Sequence changes in a minibinder directed at a bacterial acyl-CoA thioesterase

The target was an acyl-CoA thioesterase from a Gemmatimonadota bacterium, possibly a single domain of the protein. The site comprised an exposed strand edge, the neighbouring helix and nearby loops, including the C-terminal tail.

Target sequence: MGVAYHTHYLVWCEVARTDHMRRRGVTYRELEGQGLRLAVVEASVRYRQPARYDDLLSVRCWVREVASRRVVFGYAIDRPADGTLLATAQTALIALDGGHHMSSIPDVVRSRLGAVPDPVRL

Starting binder sequence, 88 residues: QNYIARIRQKPLDENASASSSSGDALWEVILISLDDDDDEEVDEENAFKKTMSFVKPPGMSESEFLFRLQGKLEDFMDEFEEELEEAQ

A model of the two together, with the target as the first chain:
């Protein structure tokens, strides 16, 4: 049973992103109330070491870039038991209005999602 | 062995209007093998890689899409690892 659980990372990244945004005062519910949603248009995952089926994992999330219509999040997936970095990831999201057209991210939202330098190499 | 999965939505092609009656969005997944050293620049153009496509039906939530994509990605990664070993 040495199967690596590679596919769980995107789900855990989504959870970590949602939590990161909430802690910064940005919720999807509020965005929807303003007629906006953020949609993933691109993702990448760099697999460094395989996870084991019994591993407990930790996901760190930060904002890499914030632009007028686009935000990029970075992620690090660690095994806390021994401190191993298993994978890194990023997701690019665009803002869409109710008609599915690209829209601007409100300035107050952009300021709350302040970008930081990557704490690990992606 | 290090590798990258790149996953992106393909732009909608206006010339495909005759086939767009479904409203499906096409997504591309590319798996790329990396050398073991992070210090070197990755030459993705010449790296061993495999590509697949995945369709997102209209109306599917982002969370459900990511969940289904993850199942496909797992199978694809297993195939990629087997092929990478054979290519070495």
């Amino acid at each position: 049973m040495g199967v690596a659980y590679h596919t769980h990372y995107l789900v855990w990244c989504e959870v970590a992103r949602t939590d990161h945004m909430r802690r910064r005062g940005v919720t999807y519910r509020e965005l929807e109330g303003q007629g906006l949603r953020l949609a993933v248009v691109e993702a990448s995952v760099r697999y460094r070491q395989p996870a084991r089926y019994d591993d407990l994992l930790s996901v760190r999330c930060w904002v890499r870039e914030v632009a007028s219509r686009r935000v990029v999040f970075g992620y690090a997936i660690d095994r806390p038991a021994d401190g191993t970095l298993l994978a890194t990831a990023q997701t690019a999201l665009i803002a869409l209005d109710g008609g599915h057209h690209m829209s601007s991210i409100p300035d107050v939202v952009r300021s709350r999602l302040g970008a930081v330098p990557d704490p690990v190499r992606l | 062995q290090n590798y990258i999965a790149r996953i992106r939505q393909k732009p909608l092609d206006e010339n495909a209007s005759a086939s767009s009656s479904s409203g499906d969005a096409l997504w591309e997944v590319i798996l790329i093998s990396l050398d073991d050293d992070d210090d070197e620049e990755v030459d993705e153009e010449n790296a061993f890689k495999k590509t697949m496509s995945f369709v997102k039906p209209p109306g599917m939530s982002e969370s459900e899409f990511l969940f289904r994509l993850q199942g496909k990605l797992e199978d694809f990664m297993d195939e990629f690892e087997e092929e990478l070993e054979e290519a070495q």

All structures and binding outcomes described here came from computation, not experiment.

In the starting model, binder Tyr3, Ala5, Ile7 and Gln9 formed backbone hydrogen bonds with target Tyr47, Val45, Ala43 and Val41, respectively, pairing the two strands. The binder's helix lay against the target's His6 to Glu14 segment. Each trial mutated the working design, meaning the best binder up to that point.

The first trial combined Ile7→Asn, Asp38→Glu and Glu74→Phe. Ile7 had paired with and packed against target Ala43, Asp38 had formed a salt bridge with target Arg48 and a backbone hydrogen bond to Arg121, and Glu74 had rested on target Thr7. The variant's predicted affinity fell below that of the working design, and it was discarded. The binder adopted a different pose, with Asn7 paired to target Asp54 and Asp55, Phe74 near target Thr18 and Tyr28, and Glu38 without a stable partner. No single mutation could be blamed.

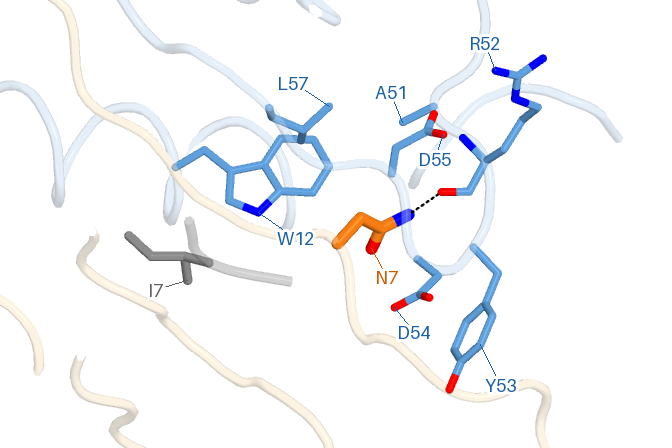
Ile7→Asn with the old binder overlaid on the new pose, showing the old side chain in gray, the new in orange, and target residues including Trp12, Arg52, Asp54 and Asp55 in blue. The close-ups each come from a single predicted structure, whose polar contacts are dashed; the text follows the consensus of the predictions, so the two can differ.

The second trial introduced Gln1→Ile, Ala5→Gln and Met77→Phe. Gln1 had grazed target Tyr47 and Arg48, Ala5 had paired with target Val45, and Met77 had packed against target His6 and Tyr47. Following these mutations, the modelled complex showed impaired binding, and they were dropped. Gln5 kept the pairing and hydrogen-bonded to target Tyr47, which Ile1 still grazed but Phe77 no longer packed against. The larger residues at positions 5 and 77 may have competed for space around that tyrosine.

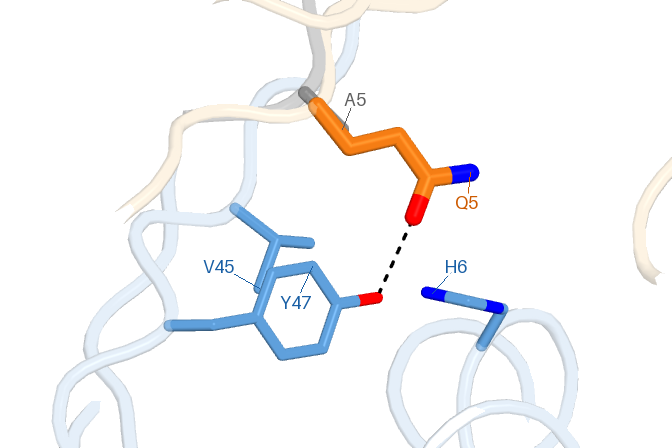
Ala5→Gln with target His6, Val45 and Tyr47.

The third trial made Met77→Gln alone, replacing the methionine that lay against target His6 and Tyr47. The binder ended up binding better in the prediction, and Gln77 entered the working design. It retained both packing partners and added a hydrogen bond to target Tyr47, while binder Glu74 gained one to target His8. Glutamine probably suited this spot because it approaches methionine's reach but ends in an amide able to engage a polar neighbour.

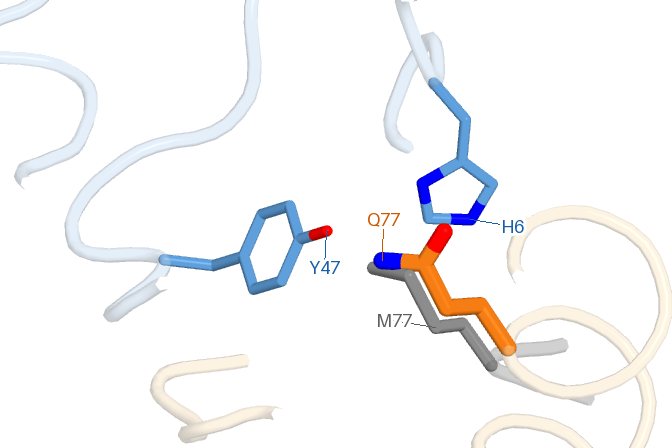
Met77→Gln with target His6 and Tyr47.

The fourth trial tested Glu40→Tyr in a binder loop, where the glutamate's backbone had hydrogen-bonded to target Arg121. With this mutation, the binder was expected to bind less avidly, so Glu40 stayed. Tyr40 packed against the arginine in place of the hydrogen bond. Elsewhere, binder Ile7 lost its packing with target Ala43, and binder Trp27 and Glu62 lost contacts with target Val40. These losses apparently outweighed a new contact between that valine and binder Leu66.

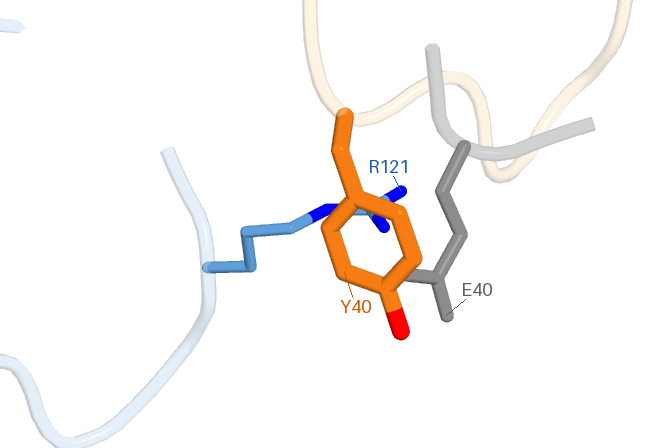
Glu40→Tyr with target Arg121.

The fifth trial placed Asp24→Pro at a loop position with no persistent target contact. Relative to the working design, predicted binding deteriorated, and the mutation was rejected. Pro24 did not engage the target either, yet the contacts around target Ala43 and Val40 changed as in the preceding trial. Proline restricts the backbone and may have acted indirectly, but no local contact explained the result.

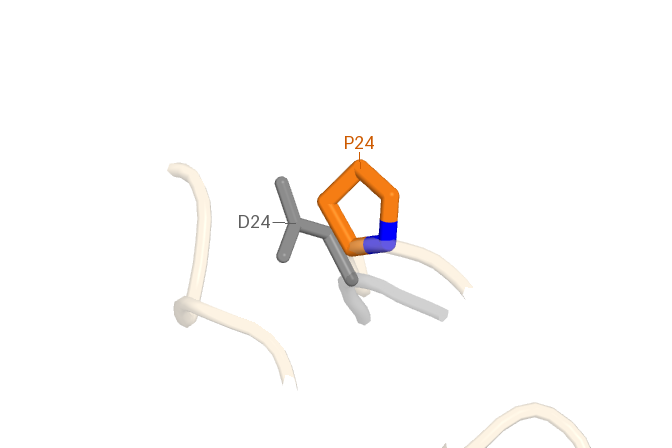
Asp24→Pro, with no target residue near enough to be drawn.

The sixth trial examined Tyr3→His, at a residue that had both paired with and packed against target Tyr47. In this variant, the computed interaction was greatly weakened, and Tyr3 was retained. His3 made the same kinds of contact, but binder Ile7, Leu66 and Leu69 lost their packing with target Ala43, Glu14 and Leu10, respectively. The larger, less polar tyrosine ring may have helped seat the binder's strand and helix together.

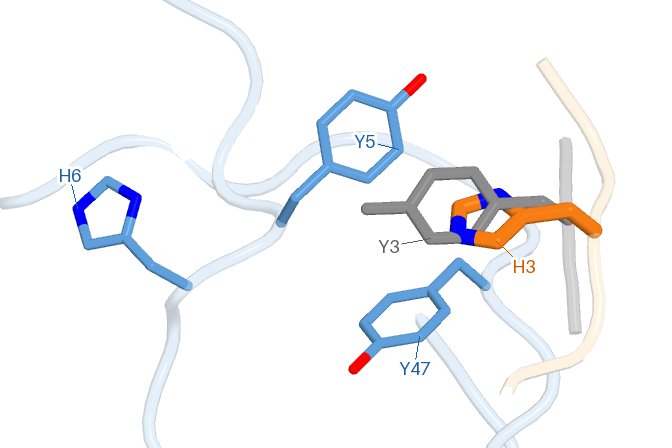
Tyr3→His with target Tyr5, His6 and Tyr47.

The seventh trial combined Gln9→Asp, Glu41→Trp and Glu74→Gln. Gln9 had paired with target Val41, Glu41 had brushed target Arg121, and Glu74 had packed against target His6 and hydrogen-bonded to His8. The variant's predicted affinity sank far below that of the working design, and it was set aside. No reliable binding pose emerged. Aspartate is poorly suited to strands and might have disturbed the pairing, although its effect was not isolated.

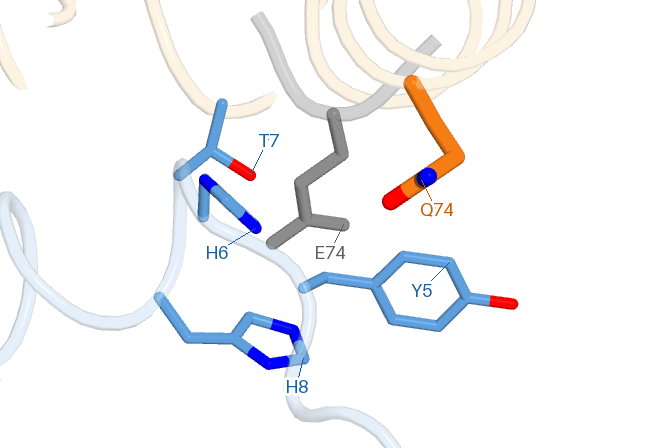
Glu74→Gln with target Tyr5, His6, Thr7 and His8.

The eighth trial made Leu73→Val in the binder's helix, where leucine had only lightly touched target Leu10 and Tyr47. Following the mutation, the complex showed poorer predicted binding, and Leu73 remained. Val73 packed against target Thr7, and binder Arg6 gained a salt bridge with target Glu42 and a hydrogen bond to Ser44, but contacts with target Ala43, Val40 and Glu14 were lost. A shorter, β-branched residue may have altered how the helix sat.

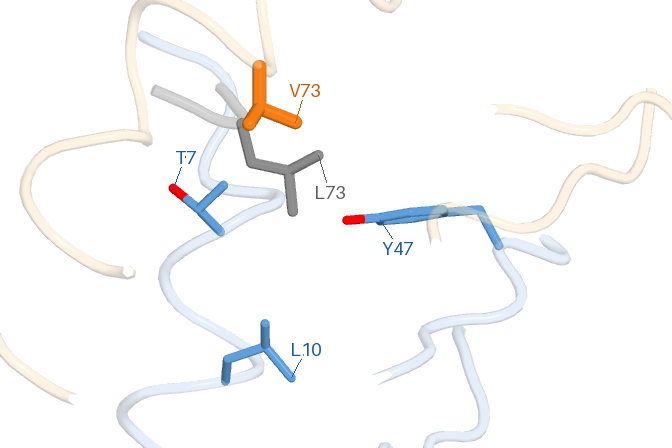
Leu73→Val with target Thr7, Leu10 and Tyr47.

The ninth trial tested Glu62→Gln. On the target, the glutamate had formed a salt bridge with Arg37, packed against Ala39 and hydrogen-bonded to the Val40 backbone. The binder ended up binding worse in the model, and Glu62 was kept. Gln62 preserved the packing and hydrogen bond but not the salt bridge, and binder Ile7, Leu66 and Leu69 lost packing contacts. Since the two side chains are nearly alike in shape, the negative charge probably mattered.

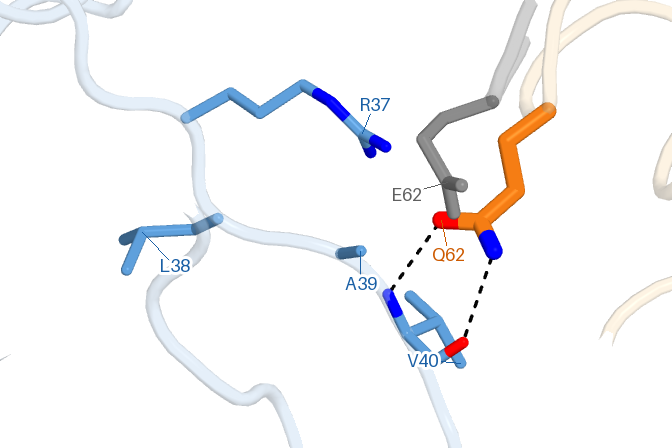
Glu62→Gln with target Arg37, Leu38, Ala39 and Val40.

The tenth trial introduced Gln9→Trp at the residue whose backbone had paired with target Val41. With tryptophan there, the binder was predicted to bind far less avidly, and the mutation was abandoned. The binder could not be placed on the target with confidence, so no new contacts could be assigned. The bulky indole may have obstructed this end of the strand pairing.

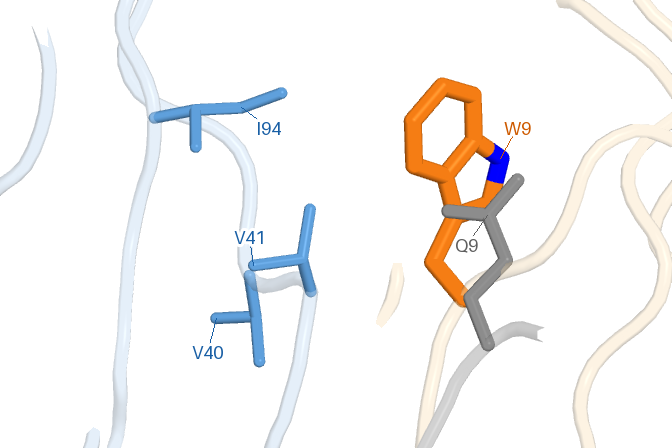
Gln9→Trp with target Val40, Val41 and Ile94.

The eleventh trial made Gln1→Glu at the binder's N-terminus, which had been in marginal contact with target Tyr47. Computed binding declined relative to the working design, which therefore stayed as it was. Glu1 only skimmed target Tyr47 and Arg48, while the salt bridge between binder Glu62 and target Arg37 disappeared. The contacts did not reveal how the two changes were linked.

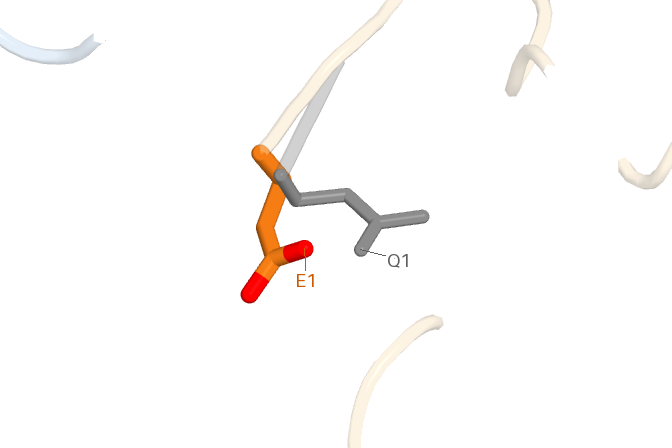
Gln1→Glu, with no target residue within drawing range.

The twelfth trial tested Arg8→Phe, at a strand residue that had packed against target Glu42. In this variant, the modelled interaction was strengthened, and Phe8 was carried forward. The ring lay against the same glutamate, while target Thr7 gained packing from binder Gln70 and a hydrogen bond from binder Glu74. The arginine had shown no salt bridge to the target, so its charge was probably dispensable, and phenylalanine's preference for strands may have helped.

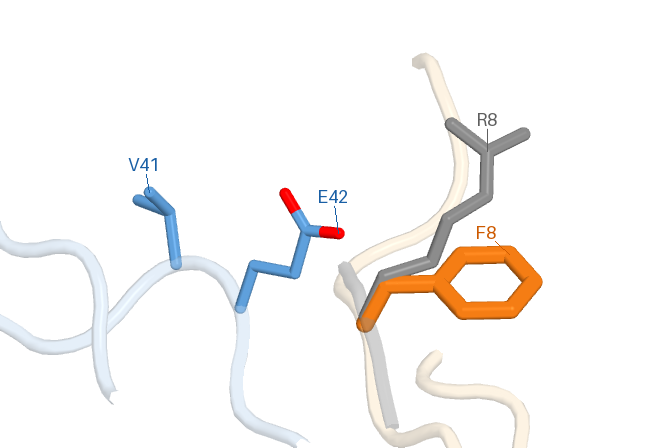
Arg8→Phe with target Val41 and Glu42.

The thirteenth trial combined Glu62→Met, Phe67→Tyr and Leu69→Val in the binder's helix. Glu62 had engaged target Ala39 and Val40, Phe67 had grazed target Val11, and Leu69 had rested on target Leu10. The variant's predicted affinity dropped far below that of the working design, and it was discarded. None of the new residues held a stable target contact, and binder Ile7 and Trp27 also lost packing. Removing Glu62 plausibly contributed, given the ninth trial, but the effects could not be separated.

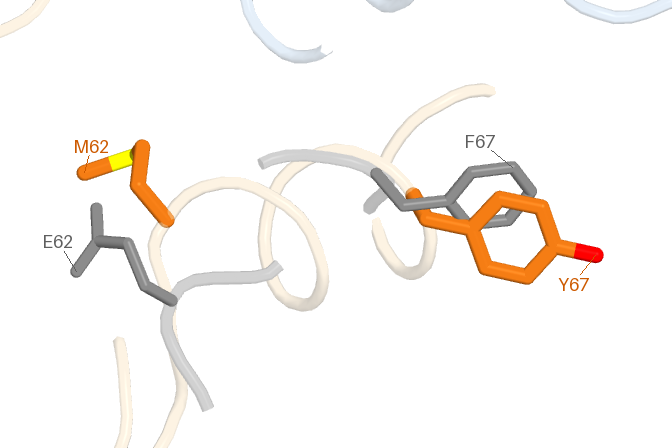
Glu62→Met and Phe67→Tyr with the old binder overlaid on the new pose and no target residue near enough to be drawn.

The fourteenth trial made Gly71→Leu at a helix position that had lacked a steady target partner. Following the mutation, the complex showed improved binding in the prediction, and Leu71 joined the working design. The leucine merely brushed target His8, while binder Phe8 and Asp39 lost contacts with target Glu42 and Arg121, respectively. Contacts thus did not account for the gain. Replacing flexible glycine with a good helix former may have steadied the binder itself.

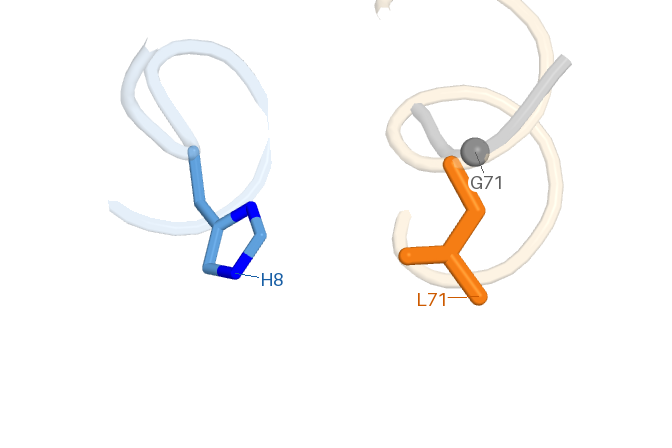
Gly71→Leu with target His8.

The fifteenth trial placed Ala5→Trp in the middle of the binder's paired strand, opposite its backbone partner, target Val45. The binder ended up with much worse predicted binding, and Ala5 was retained. The variant had no dependable pose. Together with the earlier glutamine variant, this suggested little room for a large side chain here.

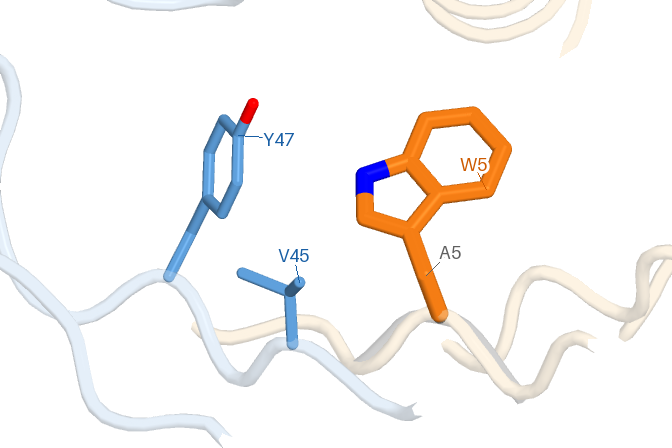
Ala5→Trp with target Val45 and Tyr47.

The sixteenth trial combined Asn2→Met, Glu40→Tyr and Glu74→Leu. Asn2 had skimmed target Arg46, Tyr47 and Arg48, Glu40 had grazed target Arg121, and Glu74 had packed against target His6 and hydrogen-bonded to His8. With these mutations, the binder was expected to bind more avidly, and all three were adopted. Met2 lay against target Arg48, and Leu74 against target His6 and His8. Tyr40 packed against target Arg46, Arg121 and Leu122 and hydrogen-bonded to target Arg48 and the Arg121 backbone. Broader packing may explain the gain, but no one mutation could be credited, particularly as Glu40→Tyr alone had been unfavourable in an earlier background.

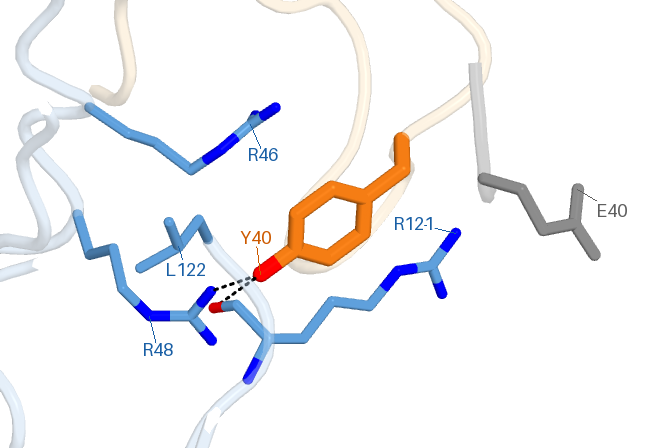
Glu40→Tyr with target Arg46, Arg48, Arg121 and Leu122.

The seventeenth trial introduced Ala5→Met, Glu62→Leu and Asp78→Glu. Ala5 had paired with target Val45, Glu62 had engaged target Arg37, Ala39 and Val40, and Asp78 had lightly touched target His6. In this variant, the computed interaction was greatly weakened, and none of the mutations was kept. The pose shifted. Met5 kept its pairing and reached target His6, Leu62 packed against target Val40 without the former polar contacts, and Glu78 had no stable partner. Added bulk at position 5 and lost charge at position 62 were both plausible causes.

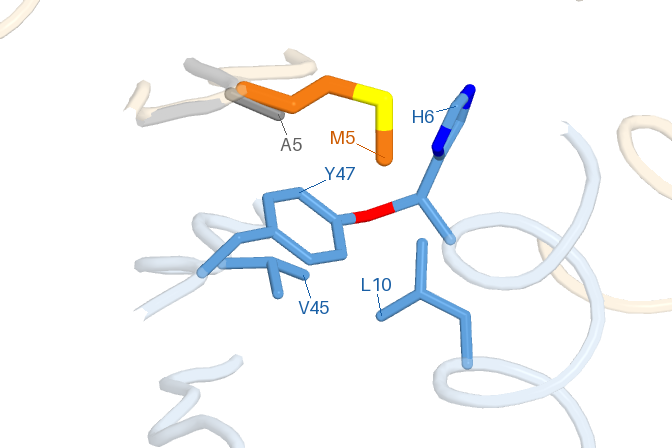
Ala5→Met with target His6, Leu10, Val45 and Tyr47.

The eighteenth trial tested Tyr40→Arg, replacing the ring that had contacted target Arg46, Arg48, Arg121 and Leu122. The variant's predicted affinity stayed about level with that of the working design, which kept Tyr40. Arg40 made only a backbone hydrogen bond to target Arg121, and binder Leu73 lost its packing with target Leu10. The tyrosine's extensive contacts therefore seemed to contribute less than their appearance suggested.

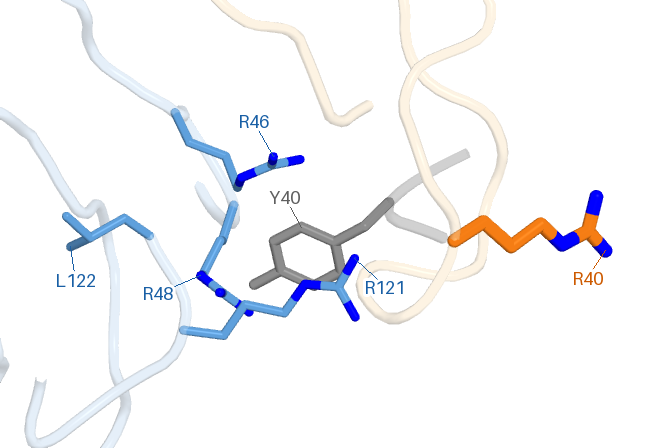
Tyr40→Arg with target Arg46, Arg48, Arg121 and Leu122.

The best design overall came from the sixteenth trial and carried Asn2→Met, Arg8→Phe, Glu40→Tyr, Gly71→Leu, Glu74→Leu and Met77→Gln. It was predicted to bind far better than the starting binder, and its interface was modelled with confidence.

Final binder sequence: QMYIARIFQKPLDENASASSSSGDALWEVILISLDDDDDYEVDEENAFKKTMSFVKPPGMSESEFLFRLQLKLLDFQDEFEEELEEAQ

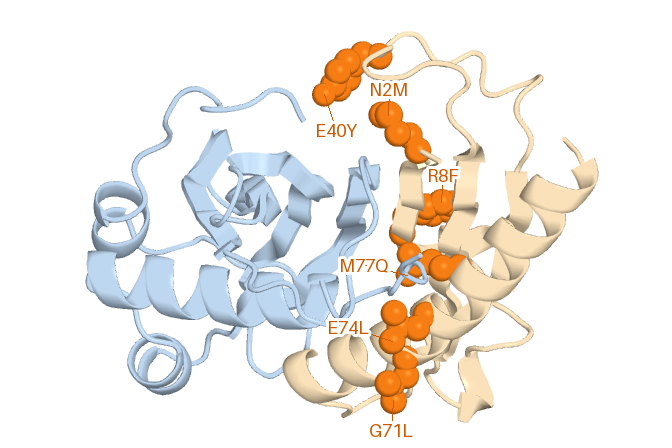
The whole final complex, with the target in pale blue, the binder in pale orange and side chains that differ from the start as orange spheres.

Overall, the predictions favoured a binder that paired a strand with the target's Val41 to Tyr47 edge through positions 3, 5, 7 and 9. They preferred tyrosine to histidine at position 3, a small alanine at 5, phenylalanine to arginine at 8, and glutamine to tryptophan at 9. Packing of binder Ile7 against target Ala43 vanished in many poorer variants and appeared worth preserving. Binder Ile4 and Leu34 against target Arg46, and binder Trp27 against target Val40 and Val41, supplied further nonpolar packing, although they were never varied.

Along the binder's helix, the predictions favoured an acidic residue at 62 near target Arg37, leucine over glycine at 71, leucine over valine at 73, and a hydrogen-bonding glutamine at 77 beside target His6 and Tyr47. Binder Ser63, Leu66, Leu69 and Gln70 covered the target's helix in the final model. Nonpolar residues at binder positions 2 and 74 were supported only as part of a combination, and position 40 accepted tyrosine or arginine in that background. The predictions argued against bulk at binder positions 5 and 9, loss of charge at 62, proline at 24 and glutamate at 1.